# Mutating a nanobody against a DUF2147 domain-containing protein

The target was a DUF2147 domain-containing protein from Granulicella mallensis.

Target sequence: MRLLTATYLLLLTLNTSAHAATGVLGDWITPTQSVVRLYPCGSDVCAKIVKVSPTSPETTDLKNPDAGQHNRPLCGLDVGMGFQRIDANHLDGGHLYDPQSGRTYKGTITAEGDDLKLHGYIGISLLGRTEIWHRVSTVVACK

Starting nanobody, numbered sequentially along the chain: DVQLQASGGGSVQAGGSLRLSCVASQNISRFTPMGWYRQVPGSQRERVALIASDIIEYAGSVEGRFTISRDNAKNSIYLQMNNLKPEDSAVYYCRALLRRPYWGQGTQVTVSS

Here is the predicted structure of the unmutated complex.
């Protein structure tokens, strides 16, 4: 009696490719140094605040048109939802809430390298606002 | 609008060092994110470095060799470039990472082998 032990030395060469981050998902720094995380939420992409701007005078959502929301923290606040993923670099159909103004914009998001271009509007697109956020490495989310 | 002017470029042999400067034409908040970008003819501009209050980022190709820094009193950012390689040859630009993109004149860096 003997057992055929095929010692199967599988040298898995794990190709840990260090690759530049691409696409819309991940962490993005705003002009005021907030960091917003774009993340999968079902079949859509959502956005939440993971770092509050160091220049914000408030830590709660005091500019919200709904006074019942004024005590909710800015830290961890969901500010974007309903963005359809057209491809890795393009989102359409979503809404983005700006707690500094209390305004909500409907619009599109496009990733181009380390730039995230946000084109939003209230009403018709010809009155739109354009903003650029910039890719950063994943931050430790605020609590 | 903020106007930004990069300077300090020049020619250097591989392994050498250069320090780029960028001065803004008007006061910029010390919280405004700033960046260095470079462009080789026929390519898109790429971000080399970003500085914010507590966040500093580098492109992988320059990490460990380049250092971004900020002097708010002089309304300026800097890029210290050490151990330069021929592939670092490009026009270098600075950018205030504001809502509106602005690309002023750059400064040429040429690294010979």
């Amino acid at each position: 009696m003997r057992l055929l032990t095929a010692t199967y030395l599988l040298l898995l060469t794990l190709n840990t490719s260090a690759h530049a981050a691409t696409g819309v998902l991940g962490d993005w720094i705003t002009p005021t140094q907030s960091v917003v995380r774009l993340y999968p939420c079902g079949s859509d992409v959502c956005a939440k605040i993971v770092k509050v701007s160091p220049t914000s005078p408030e830590t709660t959502d005091l500019k919200n048109p709904d006074a019942g929301q004024h005590n909710r923290p800015l830290c961890g606040l969901d500010v974007g939802m309903g963005f359809q993923r057209i491809d890795a670099n393009h989102l359409d159909g979503g809404h983005l809430y700006d707690p500094q103004s209390g305004r909500t914009y409907k619009g599109t998001i496009t990733a181009e390298g380390d730039d995230l271009k946000l084109h939003g509007y209230i009403g018709i697109s010809l009155l739109g606002r354009t903003e650029i956020w910039h890719r950063v490495s994943t931050v430790v989310a605020c609590k | 609008d903020v106007q930004l002017q990069a300077s300090g470029g020049g020619s250097v042999q591989a392994g050498g060092s250069l320090r780029l400067s960028c001065v803004a034409s008007q006061n910029i908040s010390r919280f405004t994110p700033m960046g260095w970008y470079r462009q080789v003819p026929g390519s898109q501009r790429e971000r080399v470095a970003l500085i914010a209050s507590d966040i500093i980022e580098y492109a992988g190709s320059v990490e460990g060799r380049f250092t971004i820094s900020r002097d708010n009193a002089k309304n300026s950012i800097y890029l210290q470039m050490n151990n330069l390689k021929p592939e670092d040859s490009a026009v270098y630009y600075c950018r205030a990472l504001l809502r509106r993109p602005y690309w002023g004149q750059g400064t040429q860096v040429t690294v010979s082998s």

All structures and outcomes described here were predicted by computation, and none was measured.

## 1. Glu57Ile/Arg95Asn

In the Glu57Ile/Arg95Asn variant, predicted recognition of the target was far poorer than in the starting design, which remained the parent sequence. Binder Glu57, in CDR2, had hydrogen-bonded to the backbone and side chain of target Ser137, while Arg95, in CDR3, had formed a salt bridge with target Asp115. The variant could not be placed reliably on the target. An isoleucine side chain cannot hydrogen-bond and asparagine has no charge, so either mutation could have been costly.

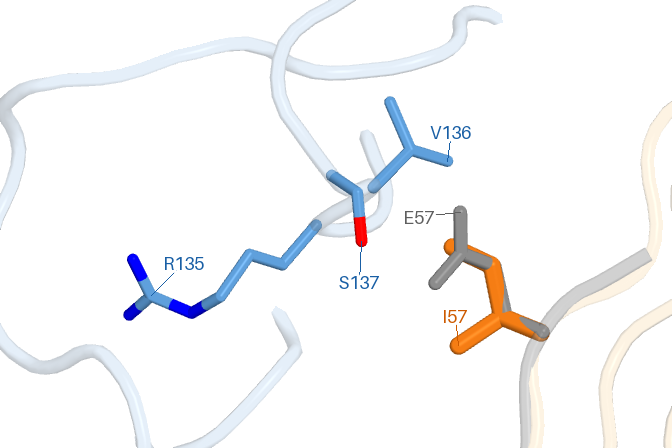
Glu57Ile is overlaid on the earlier pose near target Arg135, Val136 and Ser137, with the old side chain gray, the new one orange and target residues blue. These views use one predicted model apiece and draw its polar contacts as dashes; the text goes by what most predictions agree on, which may be fewer bonds.

## 2. Leu97Ile/Leu98Ile

After Leu97Ile/Leu98Ile, the binder was expected to bind much more loosely. In the parent's CDR3, Leu97 had rested against target His134, and Leu98 had only grazed the target. No dependable complex emerged. Isoleucine keeps leucine's size but branches closer to the backbone, which may have disturbed the loop's shape.

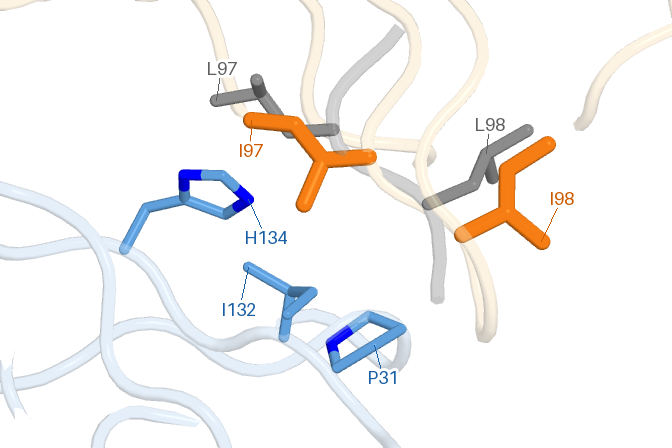
Leu97Ile/Leu98Ile is shown with target Pro31, Ile132 and His134.

## 3. Phe31Met/Pro33Trp

The modelled complex with the Phe31Met/Pro33Trp variant held together less tightly than that of the parent sequence. In CDR1, Phe31 had lain against target Pro54 and Thr55 and made a backbone hydrogen bond to target Gln33, whereas Met31 merely brushed Gln33. Binder position 33 exchanged target Pro31 and Gln33 for His134.

Binder Thr32 and Arg47 gained hydrogen bonds, but Ser53 lost its bond to target Gln33 and Leu97 left target His134. The bulky tryptophan may have displaced useful contacts.

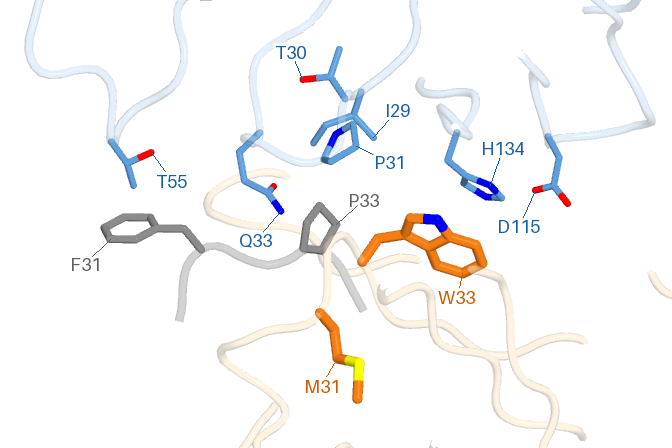
Phe31Met/Pro33Trp is shown with target residues including Pro31, Gln33, Thr55 and His134.

## 4. Thr32Ile/Pro33Ala

With the binder carrying Thr32Ile/Pro33Ala, its predicted affinity rose, and this variant became the parent sequence. Where Thr32 in CDR1 had scarcely reached the target, Ile32 settled against target Ile29 and Pro31, a plausible match of nonpolar surfaces. Ala33 met target His134 in place of Pro31 and Gln33.

The whole binder shifted. In its framework, Tyr37 gained a hydrogen bond to target Asp114, and Arg47 gained a salt bridge to that aspartate and a hydrogen bond to target His134. These gains apparently outweighed the contacts lost by binder Phe31 and Ala52, although neither mutation could be credited alone.

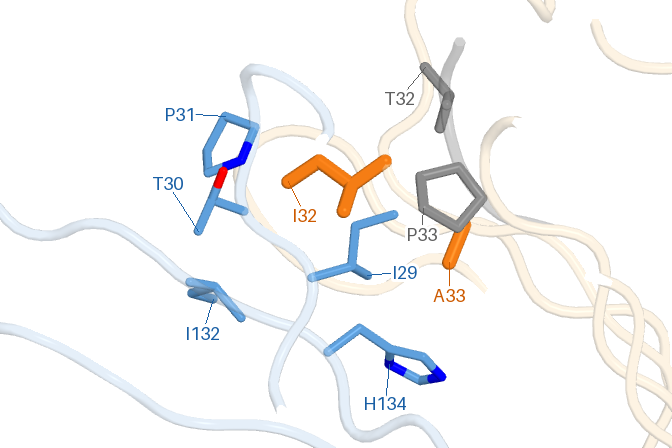
Thr32Ile/Pro33Ala is shown near target Ile29, Pro31 and His134, with the old binder overlaid on the new pose.

## 5. Ile32Leu/Ser53Tyr

Once Ile32Leu/Ser53Tyr was made, the binder was predicted to grip the target about as tightly as the parent sequence, which was kept. Leu32 retained target Ile29 but traded Pro31 for Trp133 and His134. In CDR2, Tyr53 gave up serine's hydrogen bond to target Gln33, bonded to the backbone of target Pro31 and spread over Ile29, Pro31 and Gln33. The added packing brought no clear benefit, perhaps because gains and losses cancelled.

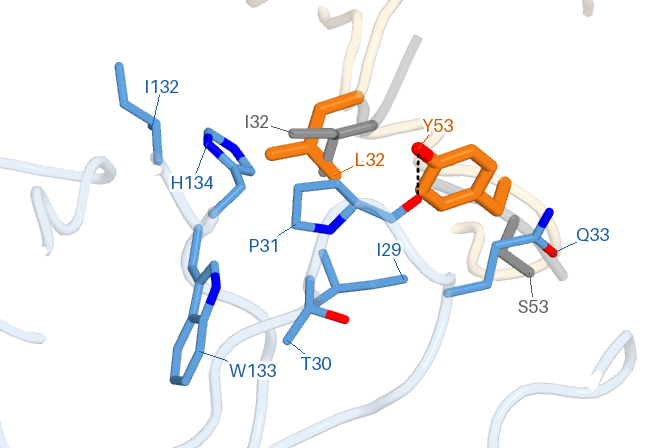
Ile32Leu/Ser53Tyr is shown with target residues including Ile29, Pro31, Gln33, Trp133 and His134.

## 6. Leu50Met/Ala52Leu

In the Leu50Met/Ala52Leu variant, computed recognition of the target was much poorer. These CDR2 positions had both touched the target, Leu50 at His134 and Ala52 at Ile29. Leucine may have been too large for alanine's space, or flexible methionine a poor substitute at position 50, but without a trustworthy bound structure the cause stayed open.

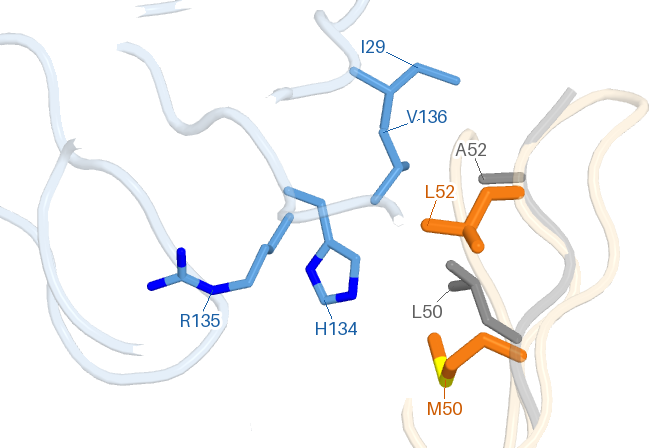
Leu50Met/Ala52Leu is shown with target Ile29, His134, Arg135 and Val136.

## 7. Ser53Asp/Ile55Phe

After Ser53Asp/Ile55Phe, far looser binding was predicted. In CDR2, Ser53 had hydrogen-bonded to target Gln33, and Ile55 had leaned on target Val136. The variant's placement was too uncertain to assign contacts. Aspartate brought a charge that is costly to bury and phenylalanine a rigid ring, and either might have fitted badly.

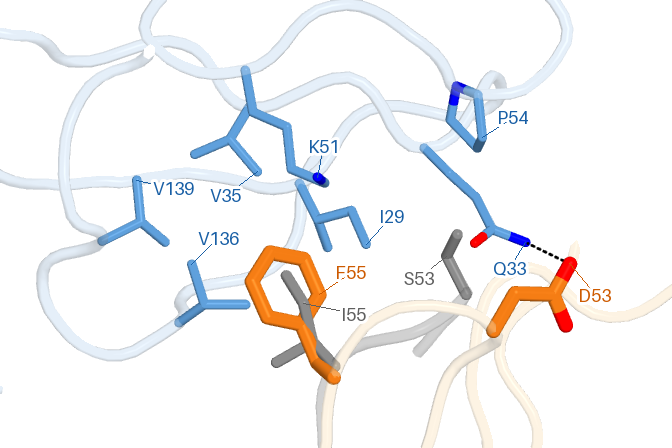
Ser53Asp/Ile55Phe is shown with target residues including Gln33, Lys51 and Val136.

## 8. Glu57Asp

The complex between the target and the Glu57Asp variant was computed to be tighter than the parent's, and the mutation was carried forward. Asp57 kept the hydrogen bonds to the backbone and side chain of target Ser137 but no longer lay against target Val136, which binder Leu50 now reached. Binder Arg47 lost its hydrogen bond to target His134. Because the charge was unchanged, the gain probably reflected how the shorter side chain let this edge of the interface settle.

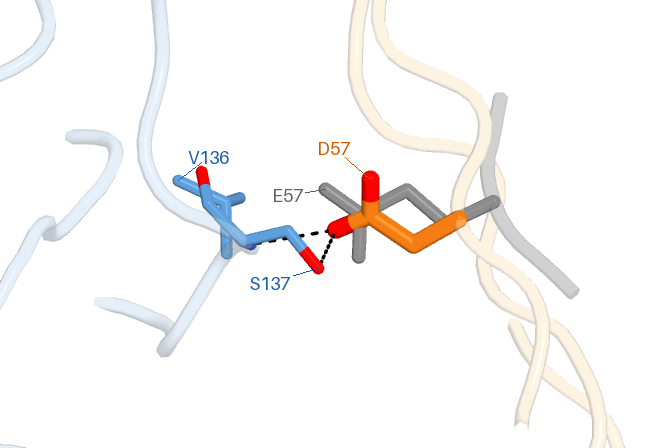
Glu57Asp is shown with target Val136 and Ser137.

## 9. Arg30Ser

With the binder carrying Arg30Ser, its predicted affinity held roughly steady, and the mutation was not adopted. Neither side chain at this CDR1 position made a lasting contact with the target, which probably explained why removing a positive charge mattered so little.

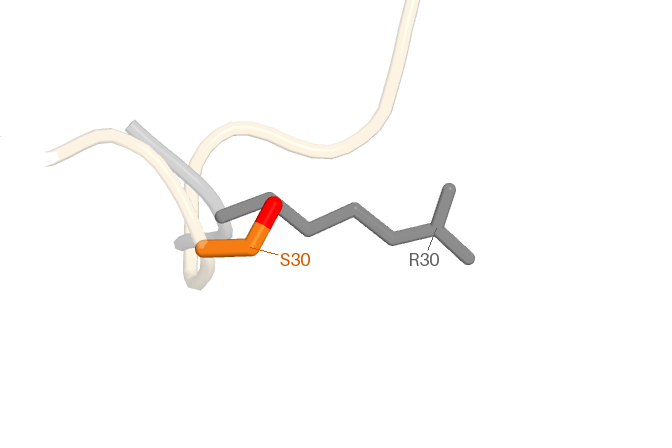
Arg30Ser is shown, with no target residue near enough to draw.

## 10. Ser53Trp/Pro101Leu

Once Ser53Trp/Pro101Leu was made, the modelled grip was far looser than the parent's. Trp53 covered target Ile29, Gln33, Ser34, Pro54 and the target's own Ser53, but lacked the hydrogen bond to Gln33. In CDR3, Pro101 had skimmed target Asp115, whereas Leu101 pressed on target Ile132.

Meanwhile, binder Ala33 and Leu50 lost target His134, and Tyr37 lost its hydrogen bond to target Asp114. The larger side chains seemed to gain local packing at the expense of more valuable contacts elsewhere.

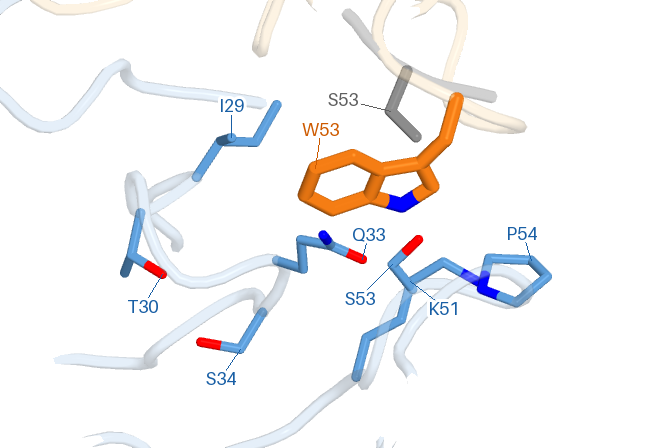
Ser53Trp is shown with target residues including Ile29, Gln33, Ser34 and Pro54.

## 11. Ala33Ile

In the Ala33Ile variant, predicted recognition of the target was far poorer. Binder Ala33 had set its methyl group against target His134, and with isoleucine no credible bound arrangement was found. This mutation came alone, so the loss belonged to position 33, where there was probably too little room for a branched side chain.

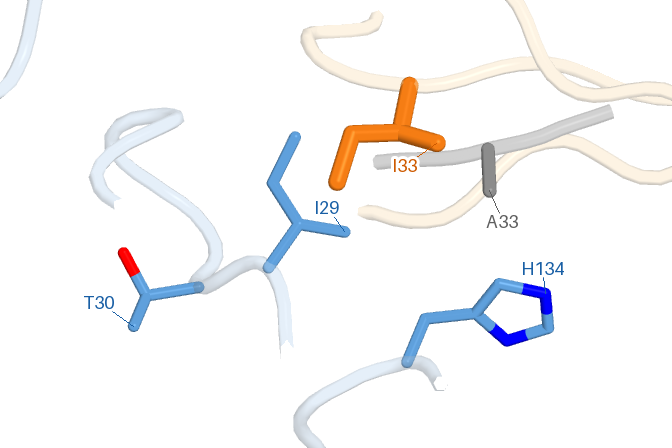
Ala33Ile is shown with target Ile29, Thr30 and His134.

## 12. Ile32Val/Arg95Met

After Ile32Val/Arg95Met, the binder was expected to bind far more loosely. Val32 kept target Pro31, adding contact with Ile29 and a backbone hydrogen bond to Gln33. Met95, however, lost arginine's salt bridge to target Asp115 and its hydrogen bond to His134. Binder Ala33 also left target His134, and Tyr37 and Arg47 lost contacts with target Asp114. Removing the arginine was the likelier cause, though it was not tested alone.

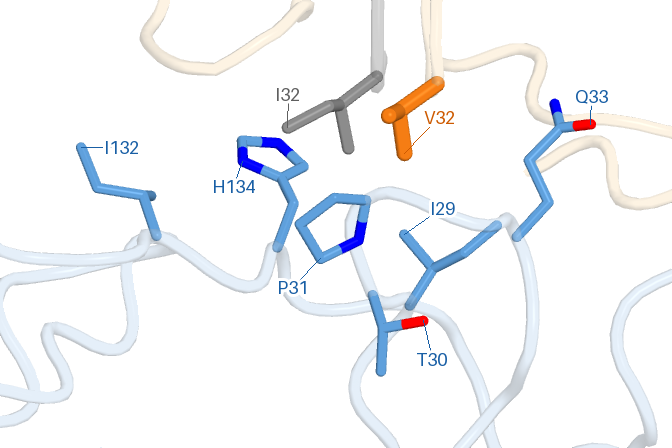
Ile32Val is shown with target residues including Ile29, Pro31 and Gln33.

## 13. Ser53His/Asp57Val

The complex with the Ser53His/Asp57Val variant was predicted to be much less tight than the parent's. Both original CDR2 side chains had hydrogen-bonded to the target, Ser53 to Gln33 and Asp57 to Ser137. The variant had no reliable orientation. Valine, like isoleucine earlier, could not supply those bonds at position 57, although histidine may also have contributed.

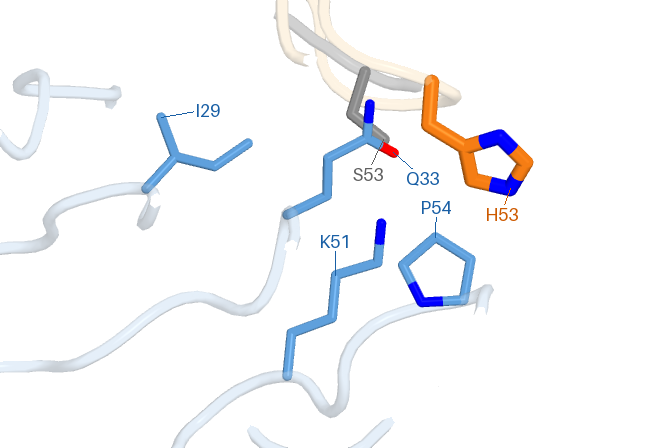
Ser53His is shown with target Ile29, Gln33, Lys51 and Pro54.

## 14. Ile32Ala/Arg100Phe

With the binder carrying Ile32Ala/Arg100Phe, its computed affinity fell sharply. Ala32 still touched target Pro31. In CDR3, Phe100 lay against target Thr130, whereas Arg100 had only grazed Ile132. Binder Phe31, Ser53 and Ile55 gained contacts, but Ala33 and Leu50 lost target His134, and Tyr37 lost its bond to target Asp114. These losses echoed variant 10, though the contacts did not reveal which mutation produced them.

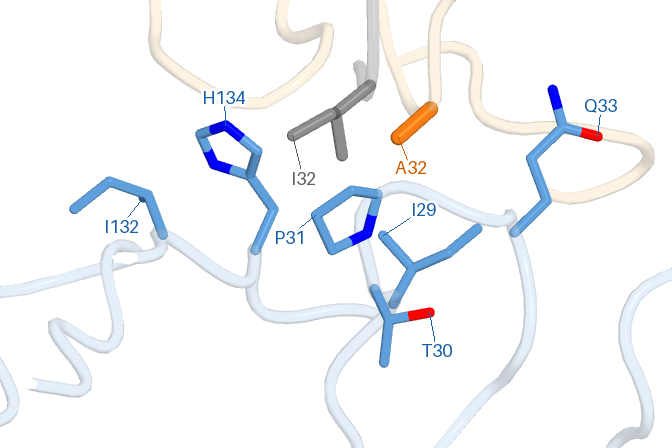
Ile32Ala is shown with target residues including Ile29, Pro31 and His134.

## 15. Asp57Gln/Tyr58Leu

Once Asp57Gln/Tyr58Leu was made, the binder was predicted to grip the target more tightly than the parent sequence, and both CDR2 mutations were kept. Gln57 preserved the hydrogen bond to the backbone of target Ser137, gave up the one to its side chain and reached target Val136. Binder Ile55 moved from target Val136 to Lys51, and Leu50 left target His134.

A negative charge at position 57 thus appeared unnecessary. Neither Tyr58 nor Leu58 made persistent contact with the target, but an indirect contribution could not be excluded.

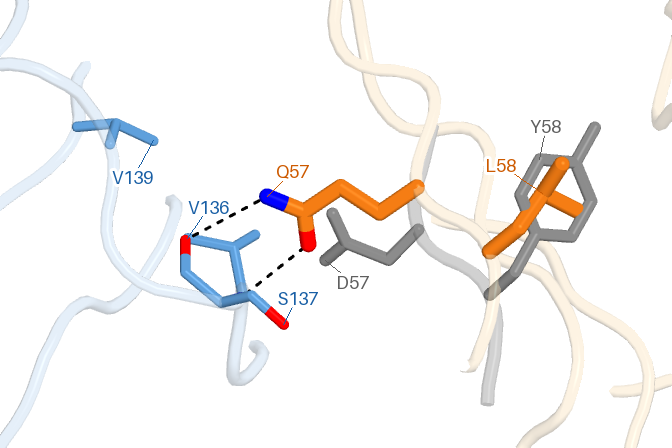
Asp57Gln/Tyr58Leu is shown with target Val136, Ser137 and Val139.

## The resulting design

The best design overall carried Thr32Ile/Pro33Ala/Glu57Gln/Tyr58Leu. It was predicted to bind far better than the starting nanobody, and its interface was modelled with confidence.

Final sequence: DVQLQASGGGSVQAGGSLRLSCVASQNISRFIAMGWYRQVPGSQRERVALIASDIIQLAGSVEGRFTISRDNAKNSIYLQMNNLKPEDSAVYYCRALLRRPYWGQGTQVTVSS

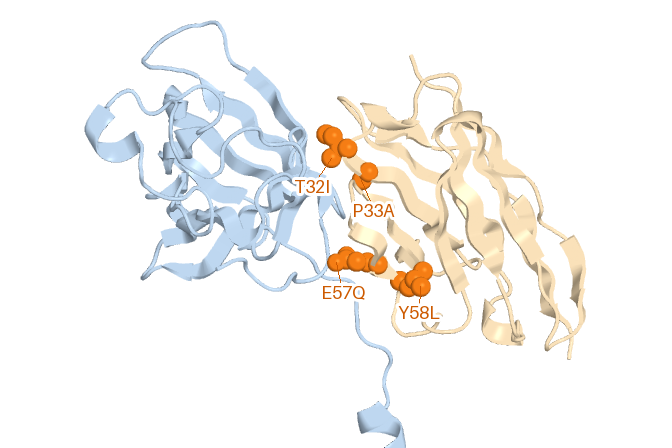
The whole final complex is shown with the target pale blue, the binder pale orange and the mutated side chains as orange spheres.

## What this target wanted from a binder

The predictions favored polar partners for target Asp114 and Asp115: binder Tyr37 and Arg47 for the first, and Arg95 for the second. Binder Asp54 paired with target Lys51, although positions 37, 47 and 54 were never varied. Nonpolar contacts came from binder Ile32 on target Pro31, Ala33 and Leu97 on His134, Ala52 on Ile29 and Leu50 on Val136.

At binder position 57, the predictions favored a polar side chain able to hydrogen-bond to the backbone of target Ser137. Serine suited binder position 53 beside target Gln33, though tyrosine was tolerated alongside Ile32Leu.

The clearest thing to avoid was a larger, branched residue in place of binder Ala33. Paired mutations also argued, less directly, against removing Arg95, making position 57 nonpolar, or putting isoleucine at both 97 and 98. Overall, the predictions favored preserving the contacts around target Asp114, Asp115 and His134 over adding bulky packing elsewhere.